# Redesigning a nanobody against an ABM domain-containing protein

The target is an ABM domain-containing protein from Xylariomycetidae.

Target sequence (possibly a single domain): MSGNLALTAVITLKAGKEKRFFELFQNCADYTTKNEPFVLIYELSQAGPEQGGKLTDVVVREVYENQAGFEKHMASGPVKAMIEAMGKEDLVESSRIVWQQPPKIGFSSRL

Starting nanobody, numbered sequentially along the chain: QVQLVESGGGLAKPGGSLRLSCVATGTIGYVILRGWYRQAPGKDRELVAEIFRSGRITYADSVKGRFTISRDDAKNAVYLQMSDLKSEDTAVYYCNILAFPETGGKLQYRLYWGQGTRVTVSS

In silico complex, binder last:
């Protein structure tokens, strides 16, 4: 039985590459918002500098209705363009992607 | 280092058939999709077909019913059987792979491309 597919990624960008990465991610987010209702969450946040974070550190959170939704998103033009540019322009220093089971502890939102 | 090598292109007459092959060398990681694109002179590269890890397949409308994509995961290969060829199918055909490398300091998705194989359909 398929449930939602969820991932969180922590990405360290190469210094000076932040604007370019955000431009590419924005293109994906715009496309996703308009065309992909099966993408339930699609967001990027920078690390908080007041909490000691570096602005080259970003956190991406993505939730898809199911495997088919994830595959459609990954095959989309904006996503393929972003992935190609990330490699060719060497935008990422490091990253870690965690595919998540449904939440086991706590709650998702009170806000 | 991942390399994709296409083969099977060549000359065909309208109505004919060709079978393209693409074999990947090196360690790819977790493959999300394999696909075929084509580019005719003076035109943008366009999707022809792709096959996802799940087995789901997508075809361009212009090739539905005439082309069949398949894969052999053990050989790191993807194929395109082209039937009922038309002059508008003339192009350089490129295979690609979208994958997530399993290890390494840069754990990010990669889009790999082959160098292409030429298909010419002429009467």
């Amino acid at each position: 039985m398929s449930g939602n597919l969820a991932l969180t990624a922590v990405i360290t960008l190469k210094a000076g590459k932040e604007k370019r990465f955000f431009e590419l991610f924005q293109n994906c987010a715009d496309y996703t918002t308009k065309n992909e209702p099966f993408v339930l969450i699609y967001e990027l946040s920078q690390a908080g500098p007041e909490q000691g974070g570096k602005l080259t550190d970003v956190v991406v959170r993505e939730v898809y209705e199911n495997q088919a939704g994830f595959e459609k998103h990954m095959a989309s033009g904006p996503v393929k363009a972003m992935i190609e540019a990330m490699g060719k322009e060497d935008l990422v220093e490091s990253s870690r992607i965690v595919w998540q089971q449904p939440p086991k502890i706590g709650f998702s939102s009170r806000l | 280092q991942v390399q994709l090598v296409e083969s099977g292109g060549g000359l065909a007459k309208p109505g004919g058939s060709l079978r393209l092959s693409c074999v990947a060398t090196g360690t790819i990681g977790y493959v999300i999709l394999r696909g075929w694109y084509r580019q005719a002179p003076g035109k943008d590269r366009e999707l022809v077909a792709e096959i996802f890890r799940s087995g789901r397949i997508t075809y361009a409308d212009s090739v539905k019913g005439r082309f069949t994509i398949s894969r052999d995961d053990a050989k790191n290969a993807v194929y395109l059987q082209m039937s009922d060829l038309k002059s508008e199918d003339t192009a350089v055909y490129y295979c690609n792979i979208l994958a997530f490398p399993e290890t390494g300091g840069k754990l990010q998705y990669r889009l790999y491309w082959g160098q292409g194989t030429r298909v010419t359909v002429s009467s």

All structures and binding effects here come from computation rather than measurement.

## Round 1: L98P/L107F

Is L98P/L107F worse at binding than the starting design, our reference?

Prediction: Yes, it is worse, so the reference stands. In the binder's CDR3, L98 rests against the target's helical M74 and I83, while proline only grazes target K80. F107 reaches target M86, G87 and V92 but lacks L107's backbone hydrogen bond to target S95. Either loss could explain the decline.

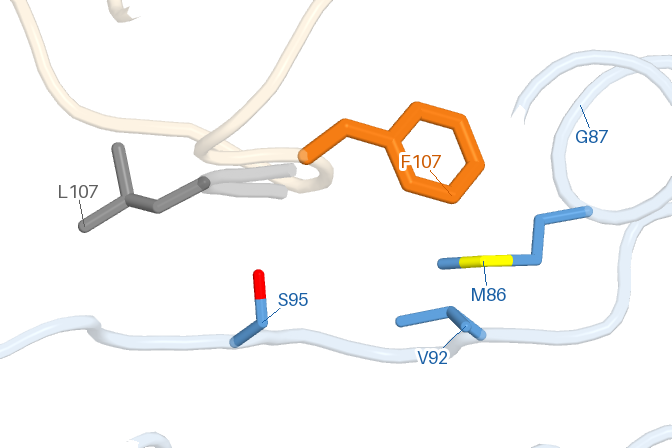
L107F near target M86, G87, V92 and S95, with the old side chain gray, the new one orange and target residues blue. Here and below, any dashes link polar atoms that lie close in one sampled model; only those that persist from model to model count as bonds in the text.

## Round 2: F52G/R56H

Is F52G/R56H tolerated without loss of affinity?

Prediction: Yes, affinity is about unchanged, and the reference stays. In CDR2, F52 lies against target E71 and A75, and R56 forms a salt bridge with E71. Both replacements make only faint contact. Binder L33 and the backbone of binder R53 now engage E71, which may compensate.

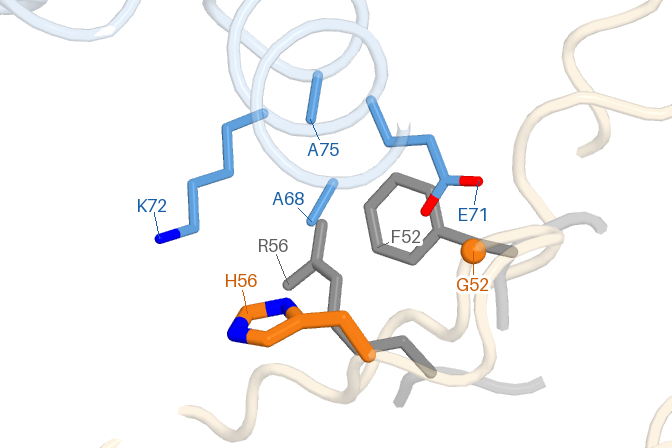
F52G and R56H beside target A68, E71, K72 and A75.

## Round 3: Q108L/L111D

Should we expect Q108L/L111D to boost binding?

Prediction: No, expect a decline, so neither change is kept. CDR3 position 108 trades contact with target M86 and V92 for I11, M86 and I97. D111 touches target I83 but brings a negative charge toward the area of target E84. The binder shifts and its R56 loses the bridge to target E71, making blame hard to assign.

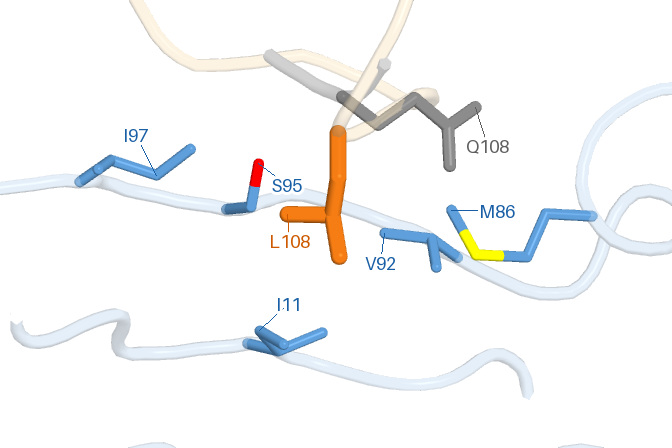
Q108L among target I11, M86, V92, S95 and I97.

## Round 4: L33G/L111F

Does L33G/L111F bind less well than the reference?

Prediction: Yes, it is weaker and is dropped. Glycine removes CDR1 residue L33's contact with target A75, and binder R56's salt bridge also disappears. F111 sits more fully against target K80 and I83 than leucine does, apparently without making up the difference.

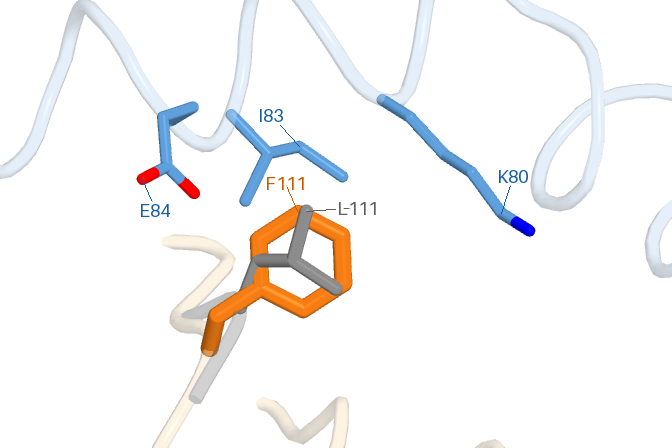
L111F next to target K80, I83 and E84.

## Round 5: F52W

Can the binder take F52W without losing affinity?

Prediction: No, affinity falls sharply, and F52 stays. The variant has no reliable docked position. Since glycine is tolerated here alongside R56H, the likely problem is tryptophan's bulk against the target helix carrying E71 and A75.

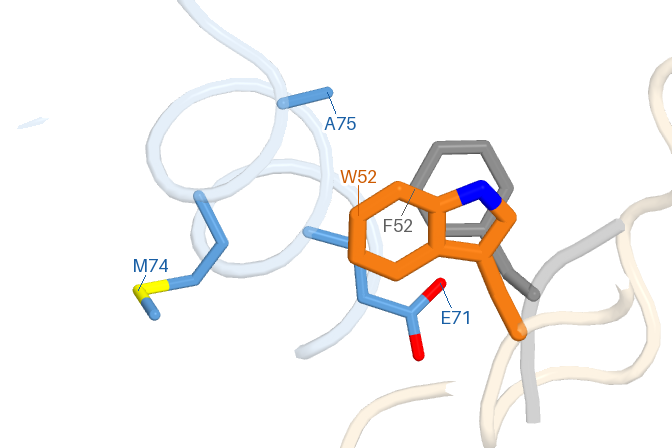
F52W beside target E71, M74 and A75.

## Round 6: E50L/Q108W

Is E50L/Q108W likely to strengthen binding?

Prediction: No, expect a steep decline, leaving the reference in place. Leucine cannot reproduce CDR2 residue E50's salt bridge with target K80, and tryptophan adds bulk where Q108 meets target M86 and V92. The modelled complex is too uncertain to separate these effects.

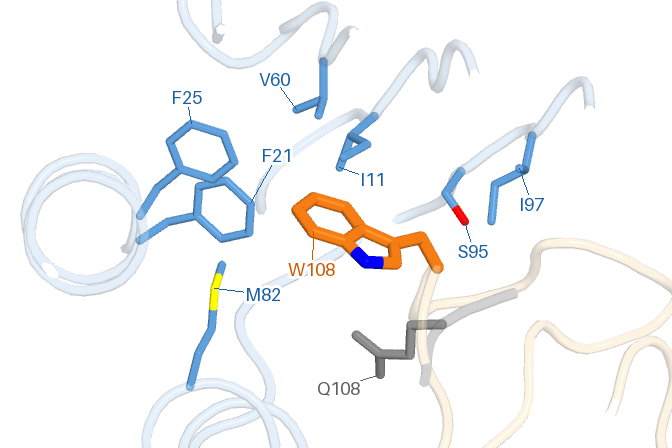
Q108W with target I11, F21, F25, V60, M82, S95 and I97.

## Round 7: E50Q/L107F

Is E50Q/L107F a poorer binder than the reference?

Prediction: Yes, far poorer, with no dependable binding arrangement, and it is discarded. Glutamine keeps E50's shape but removes the charge that pairs with target K80. L107F appears in the milder decline of round 1, so suspicion falls on the lost charge, though neither change is tested alone.

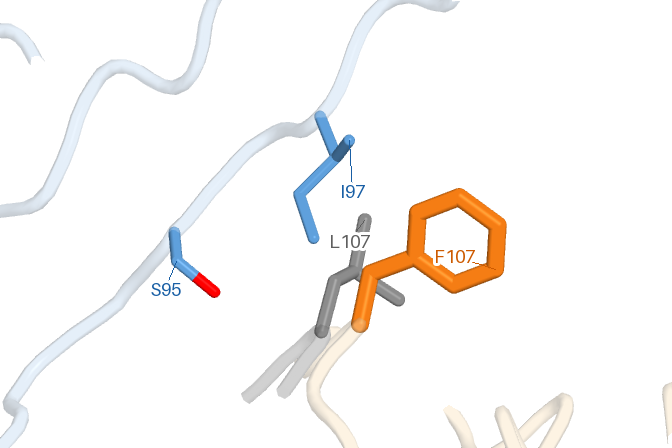
L107F beside target S95 and I97.

## Round 8: G105P

Is G105P tolerated without loss of affinity?

Prediction: Yes, and affinity even improves, making this the new reference. G105 in CDR3 only brushes the target's E93, S94 and S95, and proline makes no stable contact. The contacts therefore do not explain the gain. Proline restricts backbone motion and may help hold the loop in a useful shape.

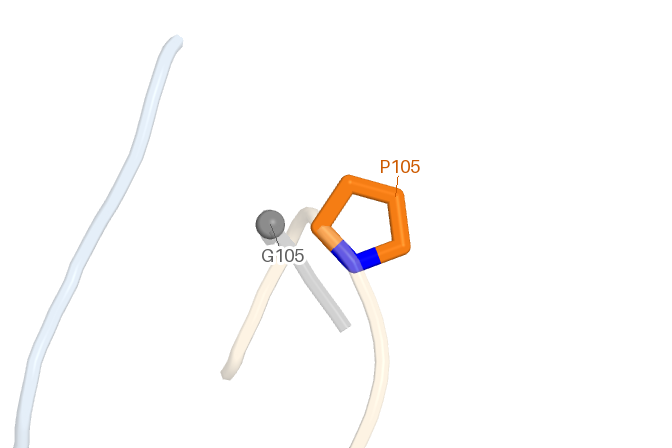
G105P, with no target residue near enough to draw.

## Round 9: F100I/Q108M

Should we expect a boost from F100I/Q108M?

Prediction: No, expect little change, so the G105P reference stays. In this reference, CDR3 residue F100 leans on target I97 and W99, while isoleucine keeps only W99. Position 108 makes light contact as either glutamine or methionine. A smaller hydrophobic residue seems sufficient at 100, at least in this pairing.

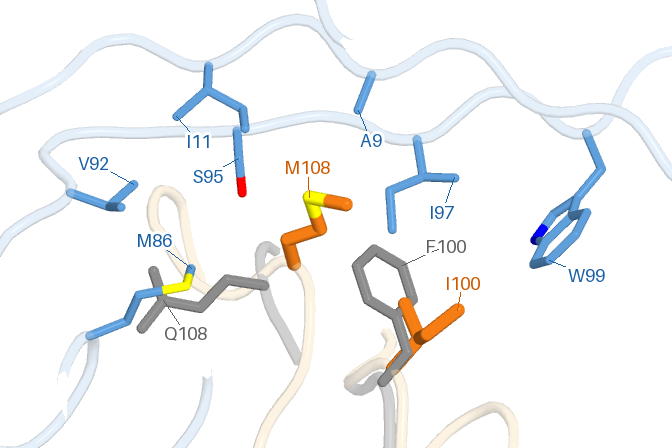
F100I and Q108M with target A9, I11, M86, V92, S95, I97 and W99.

## Round 10: L33R

Is L33R worse at binding than the reference?

Prediction: Yes, much worse, so L33 remains. The model cannot place the variant with confidence. Leucine offers a compact nonpolar partner for target A75, whereas arginine is longer and brings a positive charge near target K80. Crowding and repulsion are both plausible.

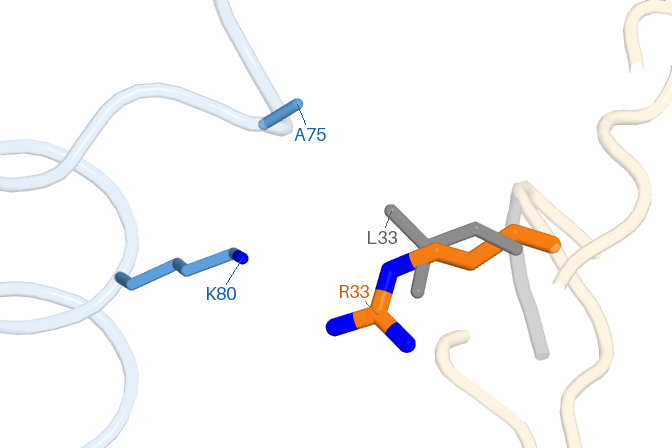
L33R near target A75 and K80.

## Round 11: L111E

Does affinity survive L111E?

Prediction: No, much of it is lost, and the change is rejected. Binder L111 lies along target K80, while the glutamate variant finds no trustworthy fit. A nearby lysine might seem to invite an acid, but target I83 and E84 are also close. Together with the decline involving L111D, this suggests the spot dislikes negative charge.

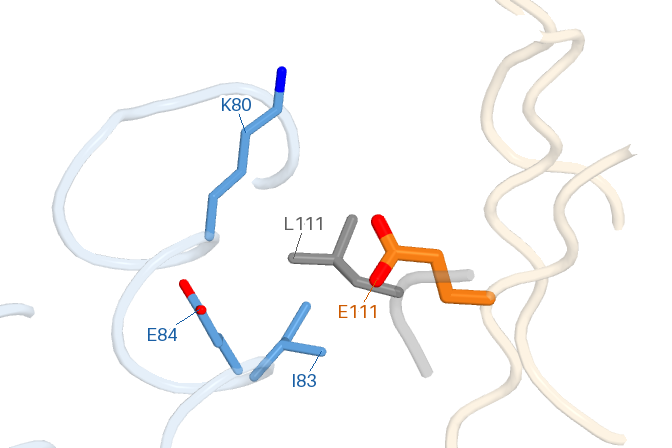
L111E beside target K80, I83 and E84.

## Round 12: R53S/L111I

Will R53S/L111I improve binding?

Prediction: No, expect about the same, and the reference holds. CDR2 position 53 only skims target E71 either way. I111 stays hydrophobic and contacts target I83 as well as K80. Binder W113 gains a hydrogen bond to target E84 while binder S54 loses its backbone bond to E71, perhaps an even trade.

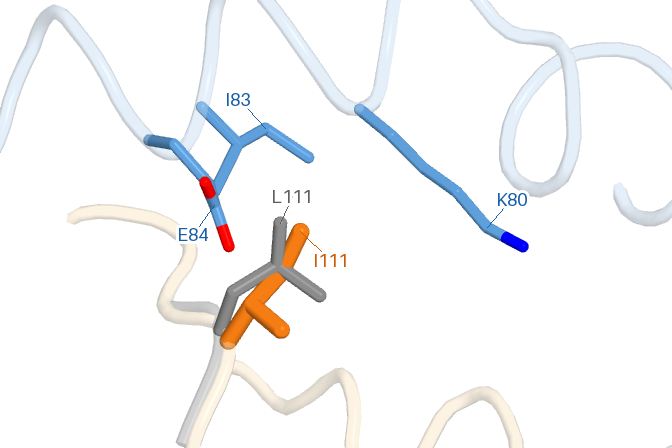
L111I against target K80, I83 and E84.

## Round 13: L98F/K106Y

Does L98F/K106Y bind more weakly than the reference?

Prediction: Yes, far more weakly, so neither is kept. Phenylalanine enlarges the side chain facing target M74 and I83. In CDR3, K106 sits near the like-charged target K14, but it also pairs with target D90 and hydrogen-bonds to the backbone of V92. Tyrosine cannot form that salt bridge. With no credible placement to inspect, either change could be responsible.

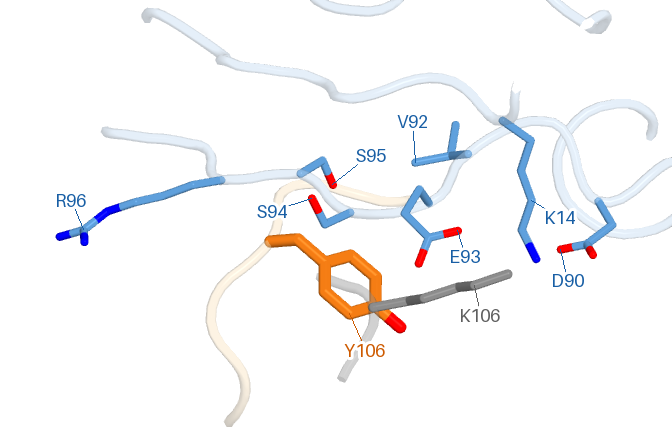
K106Y, overlaid on the reference pose, with target K14, D90 and V92 through R96.

## Round 14: R53H/L98W

Is R53H/L98W tolerated without loss of affinity?

Prediction: No, the loss is large, and the reference is retained. The docking is again unreliable. Binder R53 has little contact and accepts serine in round 12, making tryptophan the likelier cause. Every variant replacing L98 fares worse, suggesting leucine fits target M74 and I83 well, although each carries a second change.

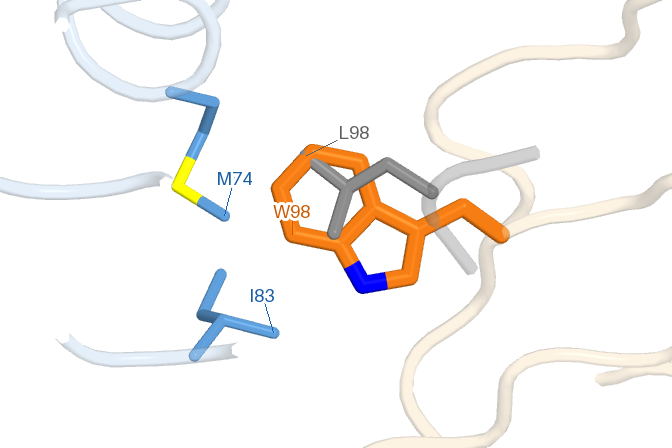
L98W facing target M74 and I83.

## Round 15: F52L/Y109P

Should we expect F52L/Y109P to boost binding?

Prediction: Yes, a boost is likely, and both changes join G105P in the reference. L52 keeps contact with target E71 but leaves A75. In CDR3, P109 keeps tyrosine's contacts with target M74 and I83 but leaves I97. Binder I32 gains contact with target E71, and binder L33 with target K80, although binder R56 approaches the like-charged target K72. Smaller side chains may let the surfaces settle together, or proline may stiffen the loop, but neither change can be credited alone.

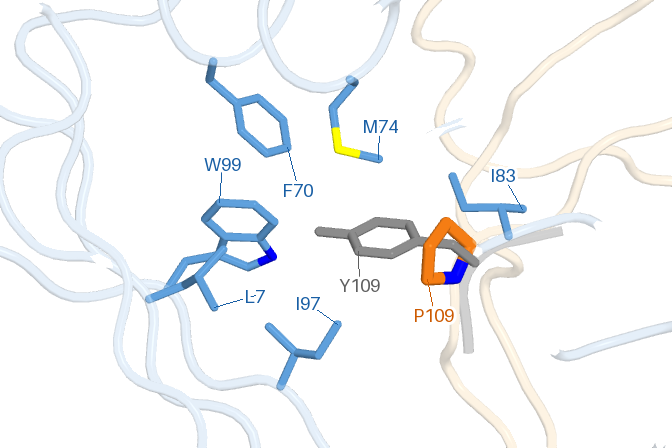
Y109P with target L7, F70, M74, I83, I97 and W99.

## Round 16: Q108Y

Is Q108Y worse at binding than the reference?

Prediction: No, it is roughly equivalent, and Q108 stays. Tyrosine meets target M86 and V92 just as glutamine does. The position evidently has room for an aromatic ring but gains nothing obvious from it.

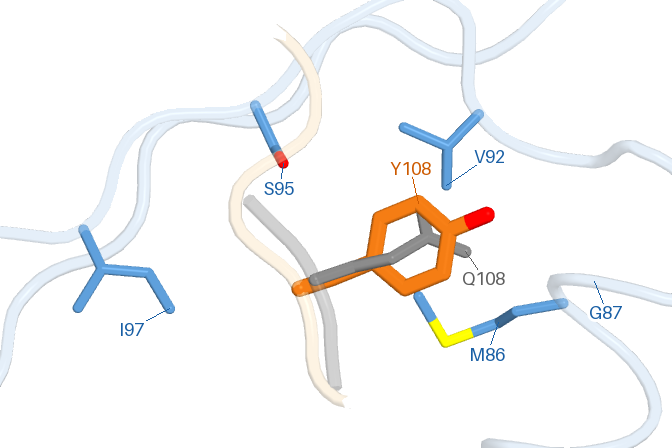
Q108Y near target M86, G87, V92, S95 and I97.

## Round 17: L107E/R110Y

Can the binder accept L107E/R110Y without losing affinity?

Prediction: Yes, and affinity improves, so both changes are kept. L107 offers a backbone hydrogen bond to target S95. E107 retains it and engages the strand further, pairing backbone to backbone with S95, resting against R96 and I97, forming a salt bridge with R96 and hydrogen-bonding to I97's backbone. CDR3 position 110 only grazes target I83 before and after, and binder Q108 loses contact with target V92. E107 is the likelier source of the gain, though it is not tested alone.

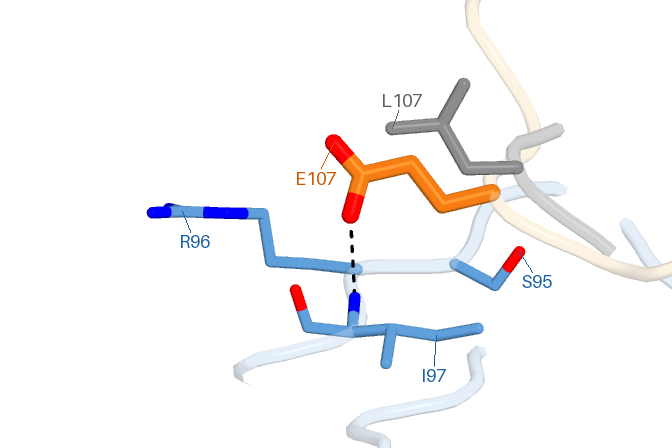
L107E along target S95, R96 and I97.

## The resulting design

The best design carries F52L/G105P/L107E/Y109P/R110Y. It is predicted to bind far better than the start, with a confidently modelled interface.

Final sequence: QVQLVESGGGLAKPGGSLRLSCVATGTIGYVILRGWYRQAPGKDRELVAEILRSGRITYADSVKGRFTISRDDAKNAVYLQMSDLKSEDTAVYYCNILAFPETGPKEQPYLYWGQGTRVTVSS

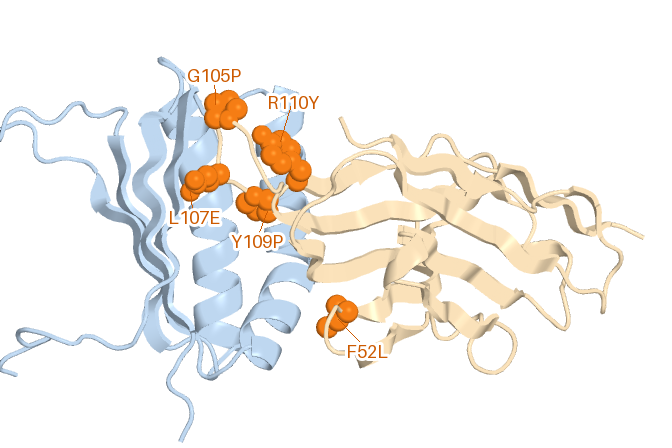
The final complex, with the target pale blue, the binder pale orange and changed side chains as orange spheres.

## What this target wants

The predictions favor modestly sized hydrophobic side chains against the target's helices. Binder I32 covers target F70, E71 and M74, L33 meets A75 and K80, L52 meets E71, and L98 and P109 share M74 and I83. Binder F100 extends this surface to target I97 and W99, while position 111 suits leucine or isoleucine.

Around those contacts, the models favor matched polar partners: binder E50 and Y37 for target K80, S54 for E71, K106 for D90, and E107 for the strand from S95 to I97. Proline at binder 105 helps without steady target contact, and positions 53, 56 and 108 appear more forgiving.

The clearest things to avoid are tryptophan at binder 52, arginine at 33 and glutamate at 111, each predicted to be very costly on its own. Paired changes also argue against neutralizing E50 or replacing L98 with proline or an aromatic ring.